# A helical minibinder for a Flavobacteriaceae NADAR protein

The target is a NADAR family protein from Flavobacteriaceae, and the sequence used here may represent just one of its domains.

Target sequence: MKYSNEKIIERLEAGENLKFLLFWGHQKSEQISKSCLSQWYESKFEVNGIKYHTAEHYMMAEKALLFEDKQIYEQIINSAKPGKVKELGRKVRNFNQRIWEENRFEIVVRGNFHKFNQNKELSRFLKNTNDRVLVEASPVDSIWGIGLAQNDENAKIPYFWNGLNLLGYALMETRDRLNNTKH

The binder is a miniprotein of 67 residues.

Starting design: NRPATQAERKALFGFIQRNFPQLTDNEIAVLVRRYADQGVSDDDVRAFRGEAPSDGVRRRVDALIAQ

Modelled complex:
């Protein structure tokens, strides 16, 4: 992977001063904020004629397709709220953990690319994070986040993170793809 | 001596943080790199974890700081 906790630590060990942007939560406000980085942030986008309300919808729909669960897939794309969609994603039949682990990162990158590419204000926000390390400071998610809250003293010390930060890294990959997109 | 694993780098980071409280996290990370480039022993790793005397590790960190 282009980004990982190991590679972030390699940059620190080479003497680089890293800048972090810690995010968690999906509340909308009048101005675009770091909450737009959440998988649950309401941001409609369309892929191959299918409309998605959030990046979570895309991720769970692709999970259902990956395991050929058409019933759960249909329920996901017809659901309005990401909480229900996450619940449905837990019910995907014929689930295989290894296959999911092999595909989940690219699925989340693709979903976020469409989300940010199709919403110009969000695209601008993500590009304006520049070279910051994007960190999902979730105290409960050790896969997509770091397993630490934003106010934890260790949240800016990658050696002590309790999670893979896969969402942070997927957003950094999305940012790179957006920056390489010609007008 | 041998290369350090990621878990051993974390233990070394924690050791330096506790024993050299004047250092910033960035300074500690660079020292972890320099220490690991020289290699670690099983005795070093036990000392990082508080499971053995640390005088040798401490002296080696002091020497790296002085460079």
């Amino acid at each position: 992977m282009k980004y990982s906790n190991e590679k972030i630590i390699e940059r620190l060990e080479a003497g680089e001063n890293l800048k972090f942007l810690l995010f968690w939560g999906h509340q909308k406000s009048e101005q675009i904020s770091k909450s737009c980085l959440s998988q649950w942030y309401e941001s409609k986008f369309e892929v191959n004629g299918i409309k998605y309300h959030t990046a979570e919808h895309y991720m769970m729909a692709e999970k259902a397709l990956l395991f050929e669960d058409k019933q759960i897939y249909e329920q996901i794309i017809n659901s309005a709220k990401p909480g229900k969609v996450k619940e449905l994603g837990r019910k995907v039949r014929n689930f295989n953990q290894r296959i999911w682990e092999e595909n989940r990162f690219e699925i989340v990158v693709r979903g976020n690319f469409h989300k940010f590419n199709q919403n110009k204000e969000l695209s601008r926000f993500l590009k304006n994070t520049n070279d910051r390390v994007l960190v999902e400071a979730s105290p409960v998610d050790s896969i997509w986040g770091i397993g630490l809250a934003q106010n934890d003293e260790n949240a800016k010390i990658p050696y002590f993170w309790n999670g893979l930060n896969l969402l942070g890294y997927a957003l950094m990959e999305t940012r790179d793809r957006l920056n390489n997109t010609k007008h | 001596n041998r290369p350090a694993t990621q878990a051993e780098r974390k233990a070394l980071f924690g050791f330096i943080q506790r024993n050299f409280p004047q250092l910033t996290d960035n300074e500690i990370a660079v020292l972890v790199r320099r220490y690991a480039d020289q290699g670690v022993s099983d005795d070093d790793v036990r000392a990082f974890r508080g499971e053995a005397p640390s005088d040798g590790v401490r002296r080696r960190v002091d020497a790296l700081i002085a460079q």

The site joins two distant stretches of the target chain. One is a helix near the N terminus, carrying E6, I9, L12, E13 and A14, followed by a loop of G15, E16 and N17. The other runs from the loop residues K156 and I157 into the helical P158, Y159 and F160.

The starting design meets this site with two helices. From binder helix 1, Q6 touches target E6, R9 forms a salt bridge with target E13, K10 lies against target Y159 and F160, and F13 contacts both of those rings and target I157. From binder helix 2, D25 touches target I157, N26 hydrogen-bonds to target N17, A29 faces target L12, E13 and Y159, and R33 rests against target E13.

All structures and outcomes here are computed predictions, and none is a laboratory measurement. Each variant is built on, and compared with, the working design, meaning the best one so far. Substitutions always refer to the binder.

## Along the target's N-terminal helix

The first variant combines Q6→F with R33→I and is expected to be a much weaker binder. The original side chains are polar and sit beside the target's glutamates E6 and E13, while both replacements are hydrophobic. Poor pairing with these acids is a plausible cause, but the complex is too uncertain to show new contacts or to separate the two effects. Neither substitution is kept.

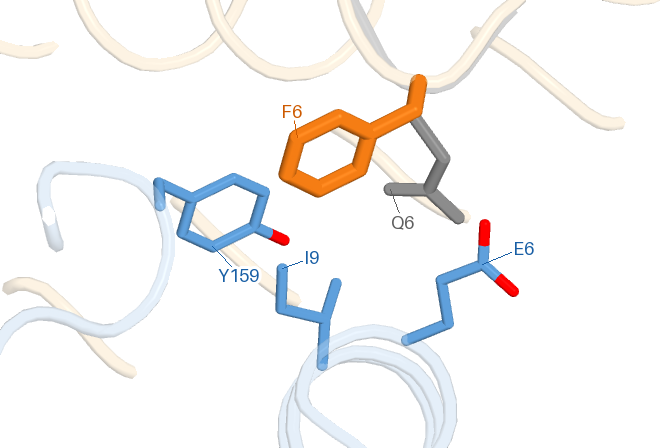
Q6→F near target E6, I9 and Y159, with the variant laid onto the earlier design's pose, the old side chain in gray, the new one in orange and target residues in blue. Dashes in these pictures mark polar contacts in a single prediction; only those that persist from model to model count as bonds in the text.

Q6→M together with N26→Q is expected to enhance affinity. Binder M6 keeps the contact with target E6 and also reaches I9, a suitable partner for a flexible, nonpolar chain. Binder Q26, one methylene longer than asparagine, trades the hydrogen bond to target N17 for one to the backbone of L12. Either change could account for the gain, and both enter the working design.

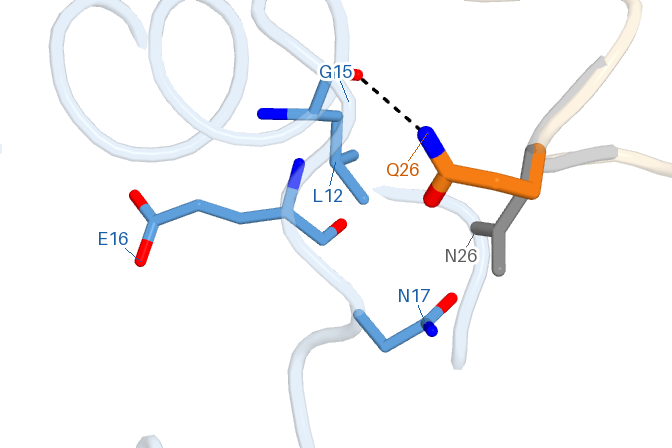
N26→Q beside target L12, G15, E16 and N17.

With A29→M and R33→F, predicted binding is far weaker. Binder A29 had fitted against target L12, E13 and Y159, with R33 alongside E13, and the variant has no dependable placement on the target. Losing a positive charge near the glutamate may matter, though methionine could also contribute. The pair is discarded.

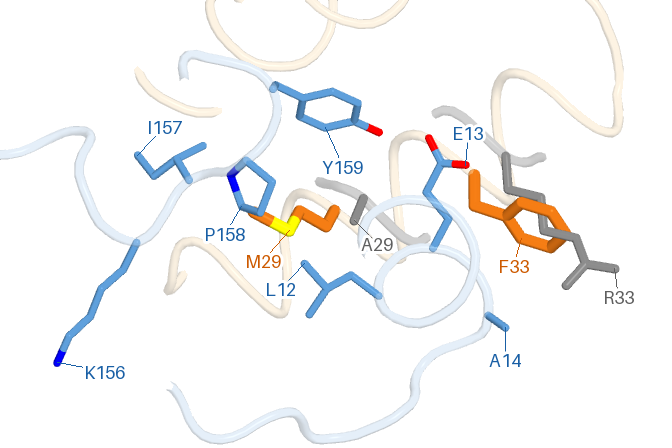
A29→M and R33→F with target L12, E13, A14 and K156 through Y159.

The pairing of M6→S and R33→E is predicted to diminish binding sharply. Again the complex cannot be modelled with confidence. Serine is probably too short to replace methionine against target E6 and I9, and a glutamate at binder position 33 would bring like charges together at target E13. The working design is unchanged.

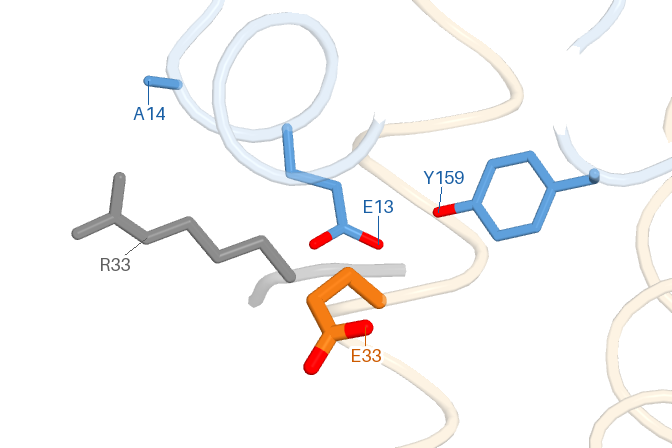
R33→E near target E13, A14 and Y159.

## The aromatic patch and the neighboring loop

M6→H with F13→W is expected to hurt badly, and is set aside. Binder F13 had nestled against target I157, Y159 and F160, where the larger indole of tryptophan may not fit. Histidine, meanwhile, offers target I9 a more polar and less pliable partner than methionine. With no reliable structure for the variant, both explanations remain conjecture.

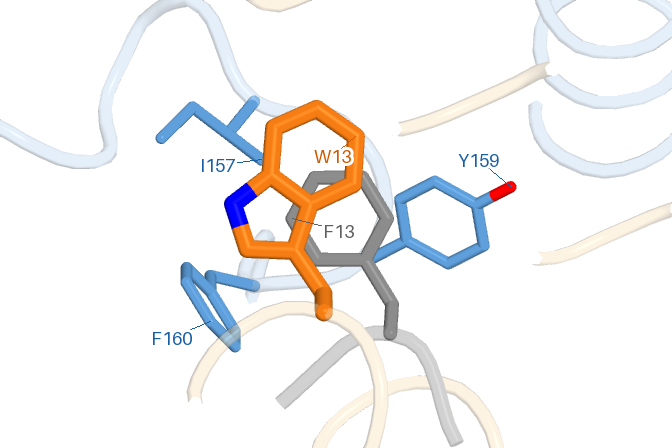
F13→W beside target I157, Y159 and F160.

A variant carrying K10→R and Q26→Y is expected to reduce affinity greatly. Binder K10 touches target Y159 in the working design, and R10 adds contact with F160 and a hydrogen bond to the Y159 backbone. Binder Y26, however, merely leans on target N17, giving up the glutamine's hydrogen bond to the backbone of L12. The contacts point to tyrosine as the likelier liability, without proving it. Neither change goes forward.

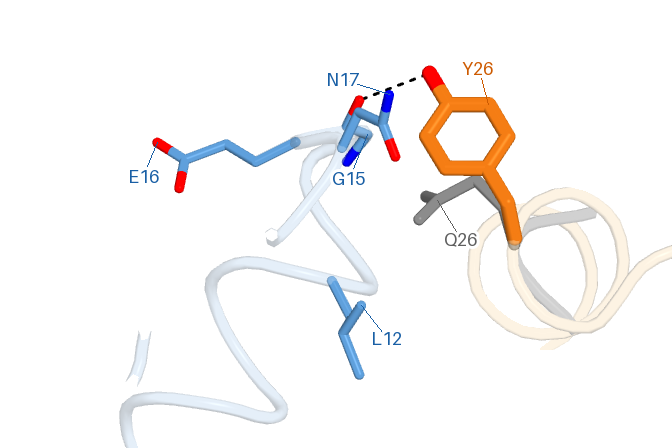
Q26→Y beside target L12, G15, E16 and N17.

## Charged side chains around target E13 and I157

Predicted binding is much weaker when R9→A accompanies R33→N. Binder R9 had supplied the salt bridge to target E13, and R33 had lain against the same residue. No trustworthy arrangement of the two proteins emerges, perhaps because the glutamate has lost both of its positive partners. Both arginines stay.

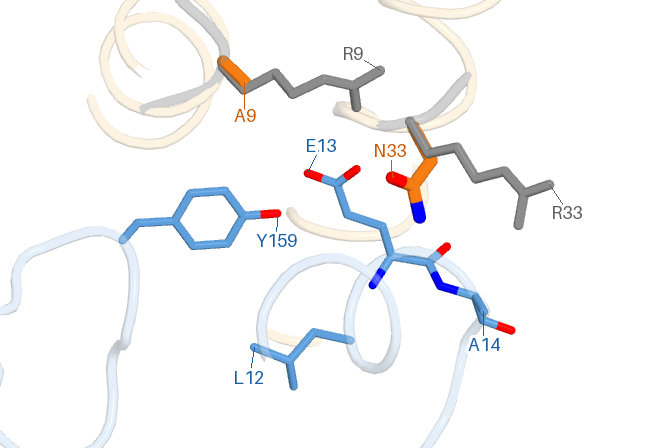
R33→N and R9→A near target L12, E13, A14 and Y159, with the variant laid onto the earlier design's pose.

On its own, R33→H is expected to give a weaker binder. Histidine still touches target E13, so simple contact does not explain the difference. It is shorter than arginine and mostly uncharged at neutral pH, which suggests that reach or positive charge is useful here. That reading fits the earlier losses with isoleucine, phenylalanine, glutamate and asparagine at this position, although each of those came with another substitution. Binder R33 is retained.

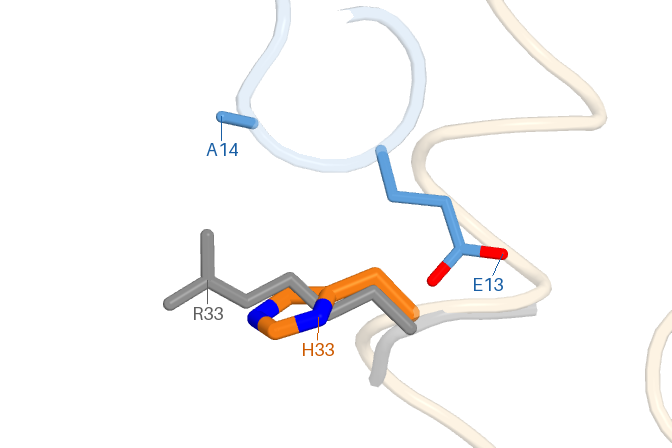
R33→H beside target E13 and A14.

D25→K plus A29→V is expected to hurt severely. Binder D25 had touched target I157 and A29 had faced L12, E13 and Y159, but the variant's contacts cannot be read reliably. Lysine reverses the charge at position 25, while valine branches close to the backbone and is less favorable in a helix than alanine. Either could disturb the fit of helix 2, and both are dropped.

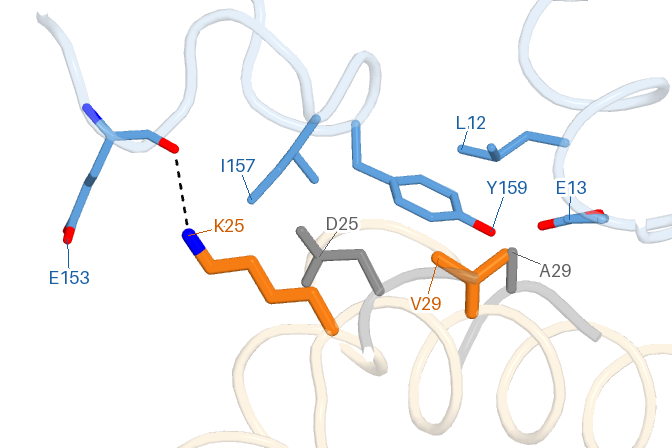
A29→V and D25→K with target L12, E13, E153, I157 and Y159.

## The binder's periphery and position 29

The conservative substitution E8→D is predicted to boost binding. Neither acid makes a steady contact with the target from this position in helix 1. Elsewhere, binder Q26 gains contact with target G15, which may reflect a small shift in how the binder sits, but the contacts offer no direct explanation. D8 joins the working design.

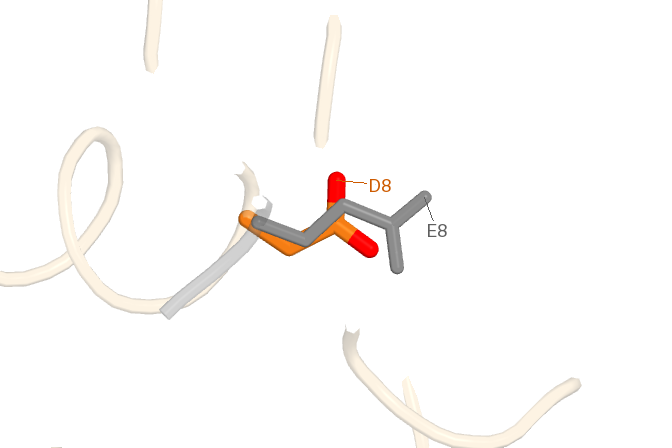
E8→D, with no target residue close enough to be drawn.

N19→H with A29→F leaves predicted binding about the same. Binder position 19 has no lasting target contact before or after. Binder F29 keeps alanine's partners, target L12, E13 and Y159, and extends to I157. Binder M6 and R9 now touch target Y159, while Q26 loses its contact with G15. The variant is not adopted.

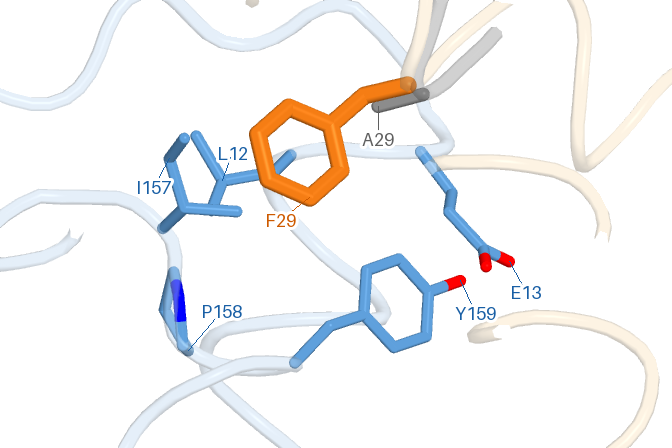
A29→F among target L12, E13, I157, P158 and Y159.

Made alone, A29→F is also expected to have little effect on affinity. The ring again reaches target I157, and binder M6 and R9 again meet target Y159. Binder Q26 loses both its contact with target G15 and a hydrogen bond that the working design makes to the E16 backbone. Added hydrophobic contact may be offset by a looser hold on the loop. Alanine remains for now.

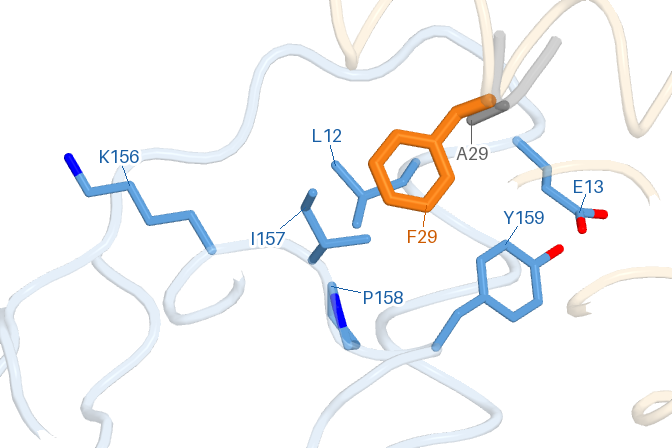
A29→F with target L12, E13 and K156 through Y159.

Combining Q26→N with A29→F makes no appreciable difference to predicted binding. Binder N26 hydrogen-bonds to target N17, replacing glutamine's bonds to the L12 and E16 backbone and its contact with G15. Binder F29 lies against target L12, I157, P158 and Y159, without alanine's contact with E13, and binder M6 and R9 once more reach Y159. The rearranged contacts seem about as good as the old ones, and the working design stands.

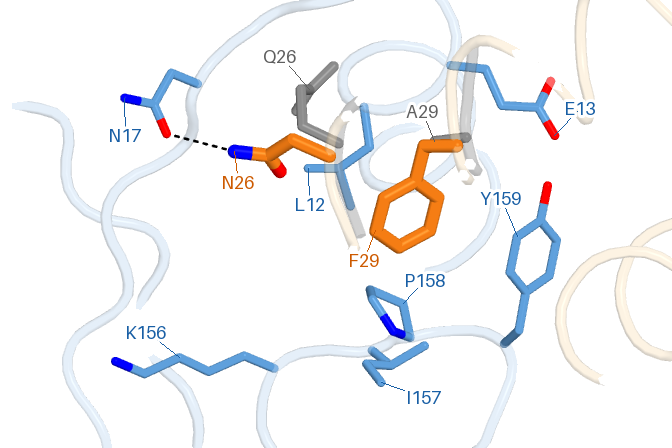
A29→F and Q26→N with target L12, E13, N17 and K156 through Y159.

The variant with I28→R and A29→F is expected to be a stronger binder. Binder F29 sits against target L12, I157, P158 and Y159, and binder M6 and R9 gain Y159 as M6 leaves target E6. Binder Q26 gives up target G15 and the L12 backbone, and hydrogen-bonds to N17.

Because A29→F alone is neutral, the predicted gain appears to need R28, at least in the company of F29. Yet neither isoleucine nor arginine at position 28 steadily touches the target, so any effect is presumably indirect. Both substitutions are carried forward.

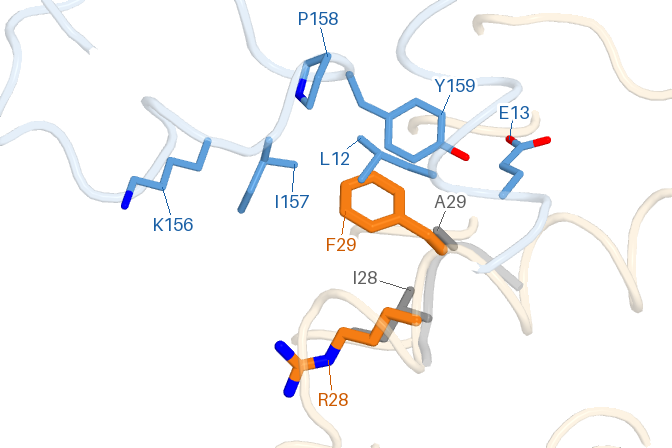
A29→F and I28→R with target L12, E13 and K156 through Y159.

## The surface around target Y159 and its polar edge

The single substitution F13→A is expected to reduce affinity. Alanine remains near target Y159 and F160 but cannot reach I157. Binder M6 and R9 also lose target Y159, although binder V32 picks it up, and Q26 moves its hydrogen bond from target N17 to the G15 backbone. The phenyl ring seems both to cover this hydrophobic patch and to help position its neighbors. Taken with the tryptophan variant, this suggests that phenylalanine is about the appropriate size, and it stays.

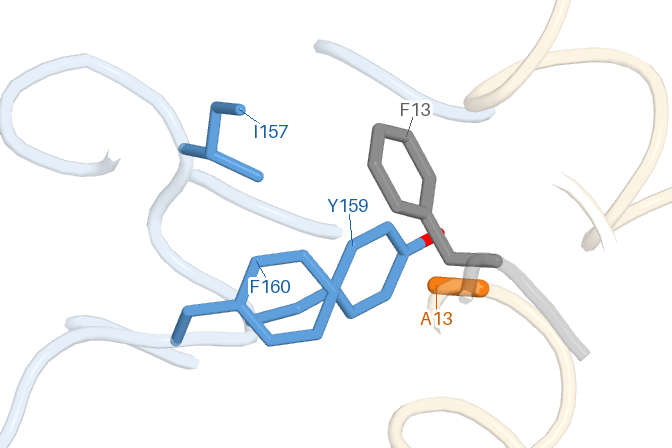
F13→A beside target I157, Y159 and F160.

Predicted binding is essentially unchanged by Q26→N alone. Both amides hydrogen-bond to target N17, so the position appears to tolerate either length. This also hints that M6 supplied the earlier gain from Q6→M and N26→Q, though the surrounding sequence has since changed. The working design keeps Q26.

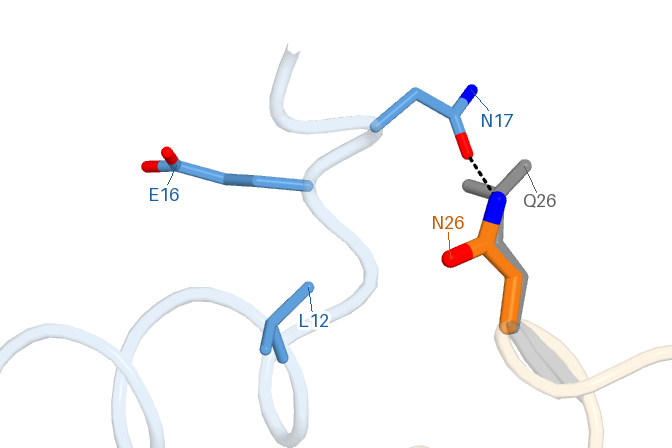
Q26→N beside target L12, E16 and N17.

D25→Y together with F29→L is predicted to diminish binding greatly. Binder Y25 preserves the contact with target I157 and adds a hydrogen bond to the K156 backbone, while binder R33 gains one to the backbone of target E13. Binder L29, however, touches only target L12 and Y159, losing I157 and P158. Binder M6 shifts from target Y159 back to E6, and Q26 loses its bond to target N17.

The new hydrogen bonds evidently do not make up for what is lost. Since the even smaller alanine is tolerated at position 29 in earlier designs, the loss of ring contacts may not be the whole cause, and leucine's shape or the removal of D25 could matter. Neither substitution is kept.

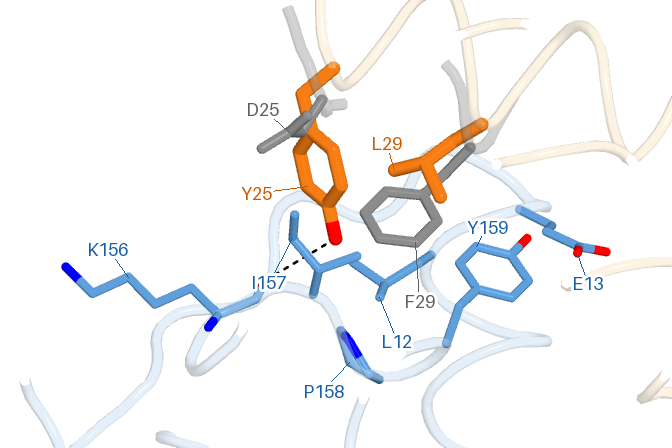
F29→L and D25→Y with target L12, E13 and K156 through Y159.

K10→R with Q38→E is expected neither to help nor to hurt. Arginine lies against target Y159 and F160 as lysine does, consistent with either long, basic chain suiting these rings. Binder position 38 makes no steady target contact in either form, and Q26 loses its hydrogen bond to target N17. The tolerance of R10 here strengthens the suspicion that Y26 caused the earlier loss. The working design is left as it is.

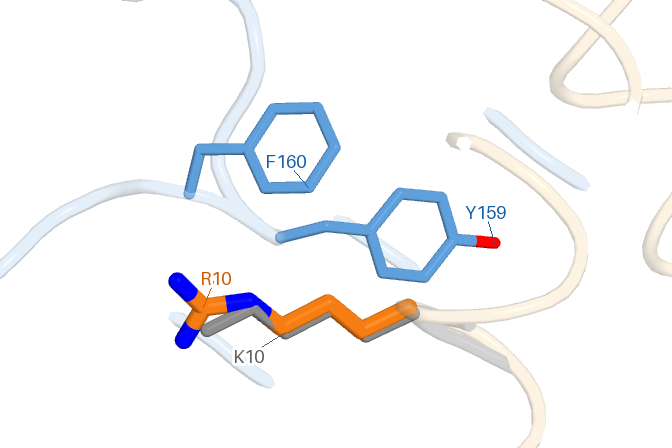
K10→R beside target Y159 and F160.

## The complete interface

The best design overall carries Q6→M, E8→D, N26→Q, I28→R and A29→F. It is expected to be a much stronger binder than the starting design, and its interface is modelled with confidence.

Final design: NRPATMADRKALFGFIQRNFPQLTDQERFVLVRRYADQGVSDDDVRAFRGEAPSDGVRRRVDALIAQ

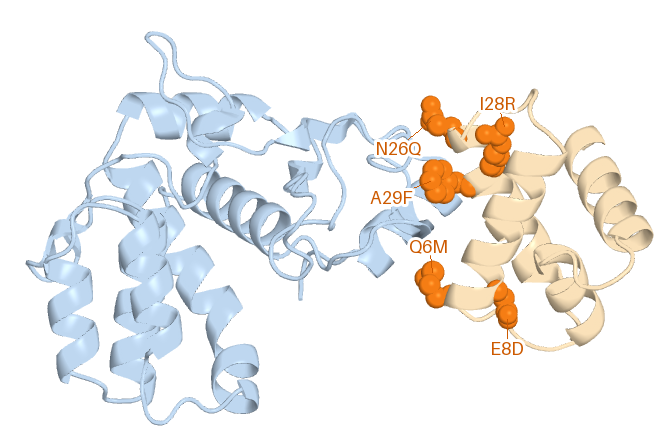
The whole final complex, with the target in pale blue, the binder in pale orange and the side chains that differ from the start as orange spheres.

## What this target wants from a binder

The predictions favor a binder that surrounds target Y159 and covers its hydrophobic neighbors. Phenylalanine at binder position 13 serves target I157, Y159 and F160, with a flexible methionine at position 6 against I9 and Y159 and a lysine or arginine at position 10 along the rings. Phenylalanine at binder position 29 spans target L12 and I157 through Y159, but brings a predicted gain only when paired with R28. Both R28 and D8 belong to the favored design despite making no steady target contact.

At the polar edge, the predictions favor arginines at binder positions 9 and 33 beside target E13, and an amide, glutamine or asparagine, at position 26 to hydrogen-bond with the loop around target N17. Aspartate at binder position 25, next to target I157, is best left in place.

The clearest changes to avoid are shrinking binder F13 to alanine and replacing R33, since F13→A and R33→H each weaken predicted binding on their own. Tryptophan at binder position 13, tyrosine at 26, lysine or tyrosine at 25, alanine at 9, methionine, valine or leucine at 29, and phenylalanine, serine or histidine at 6 also warrant caution, though each appears only in a paired variant and may not be the cause of its predicted loss.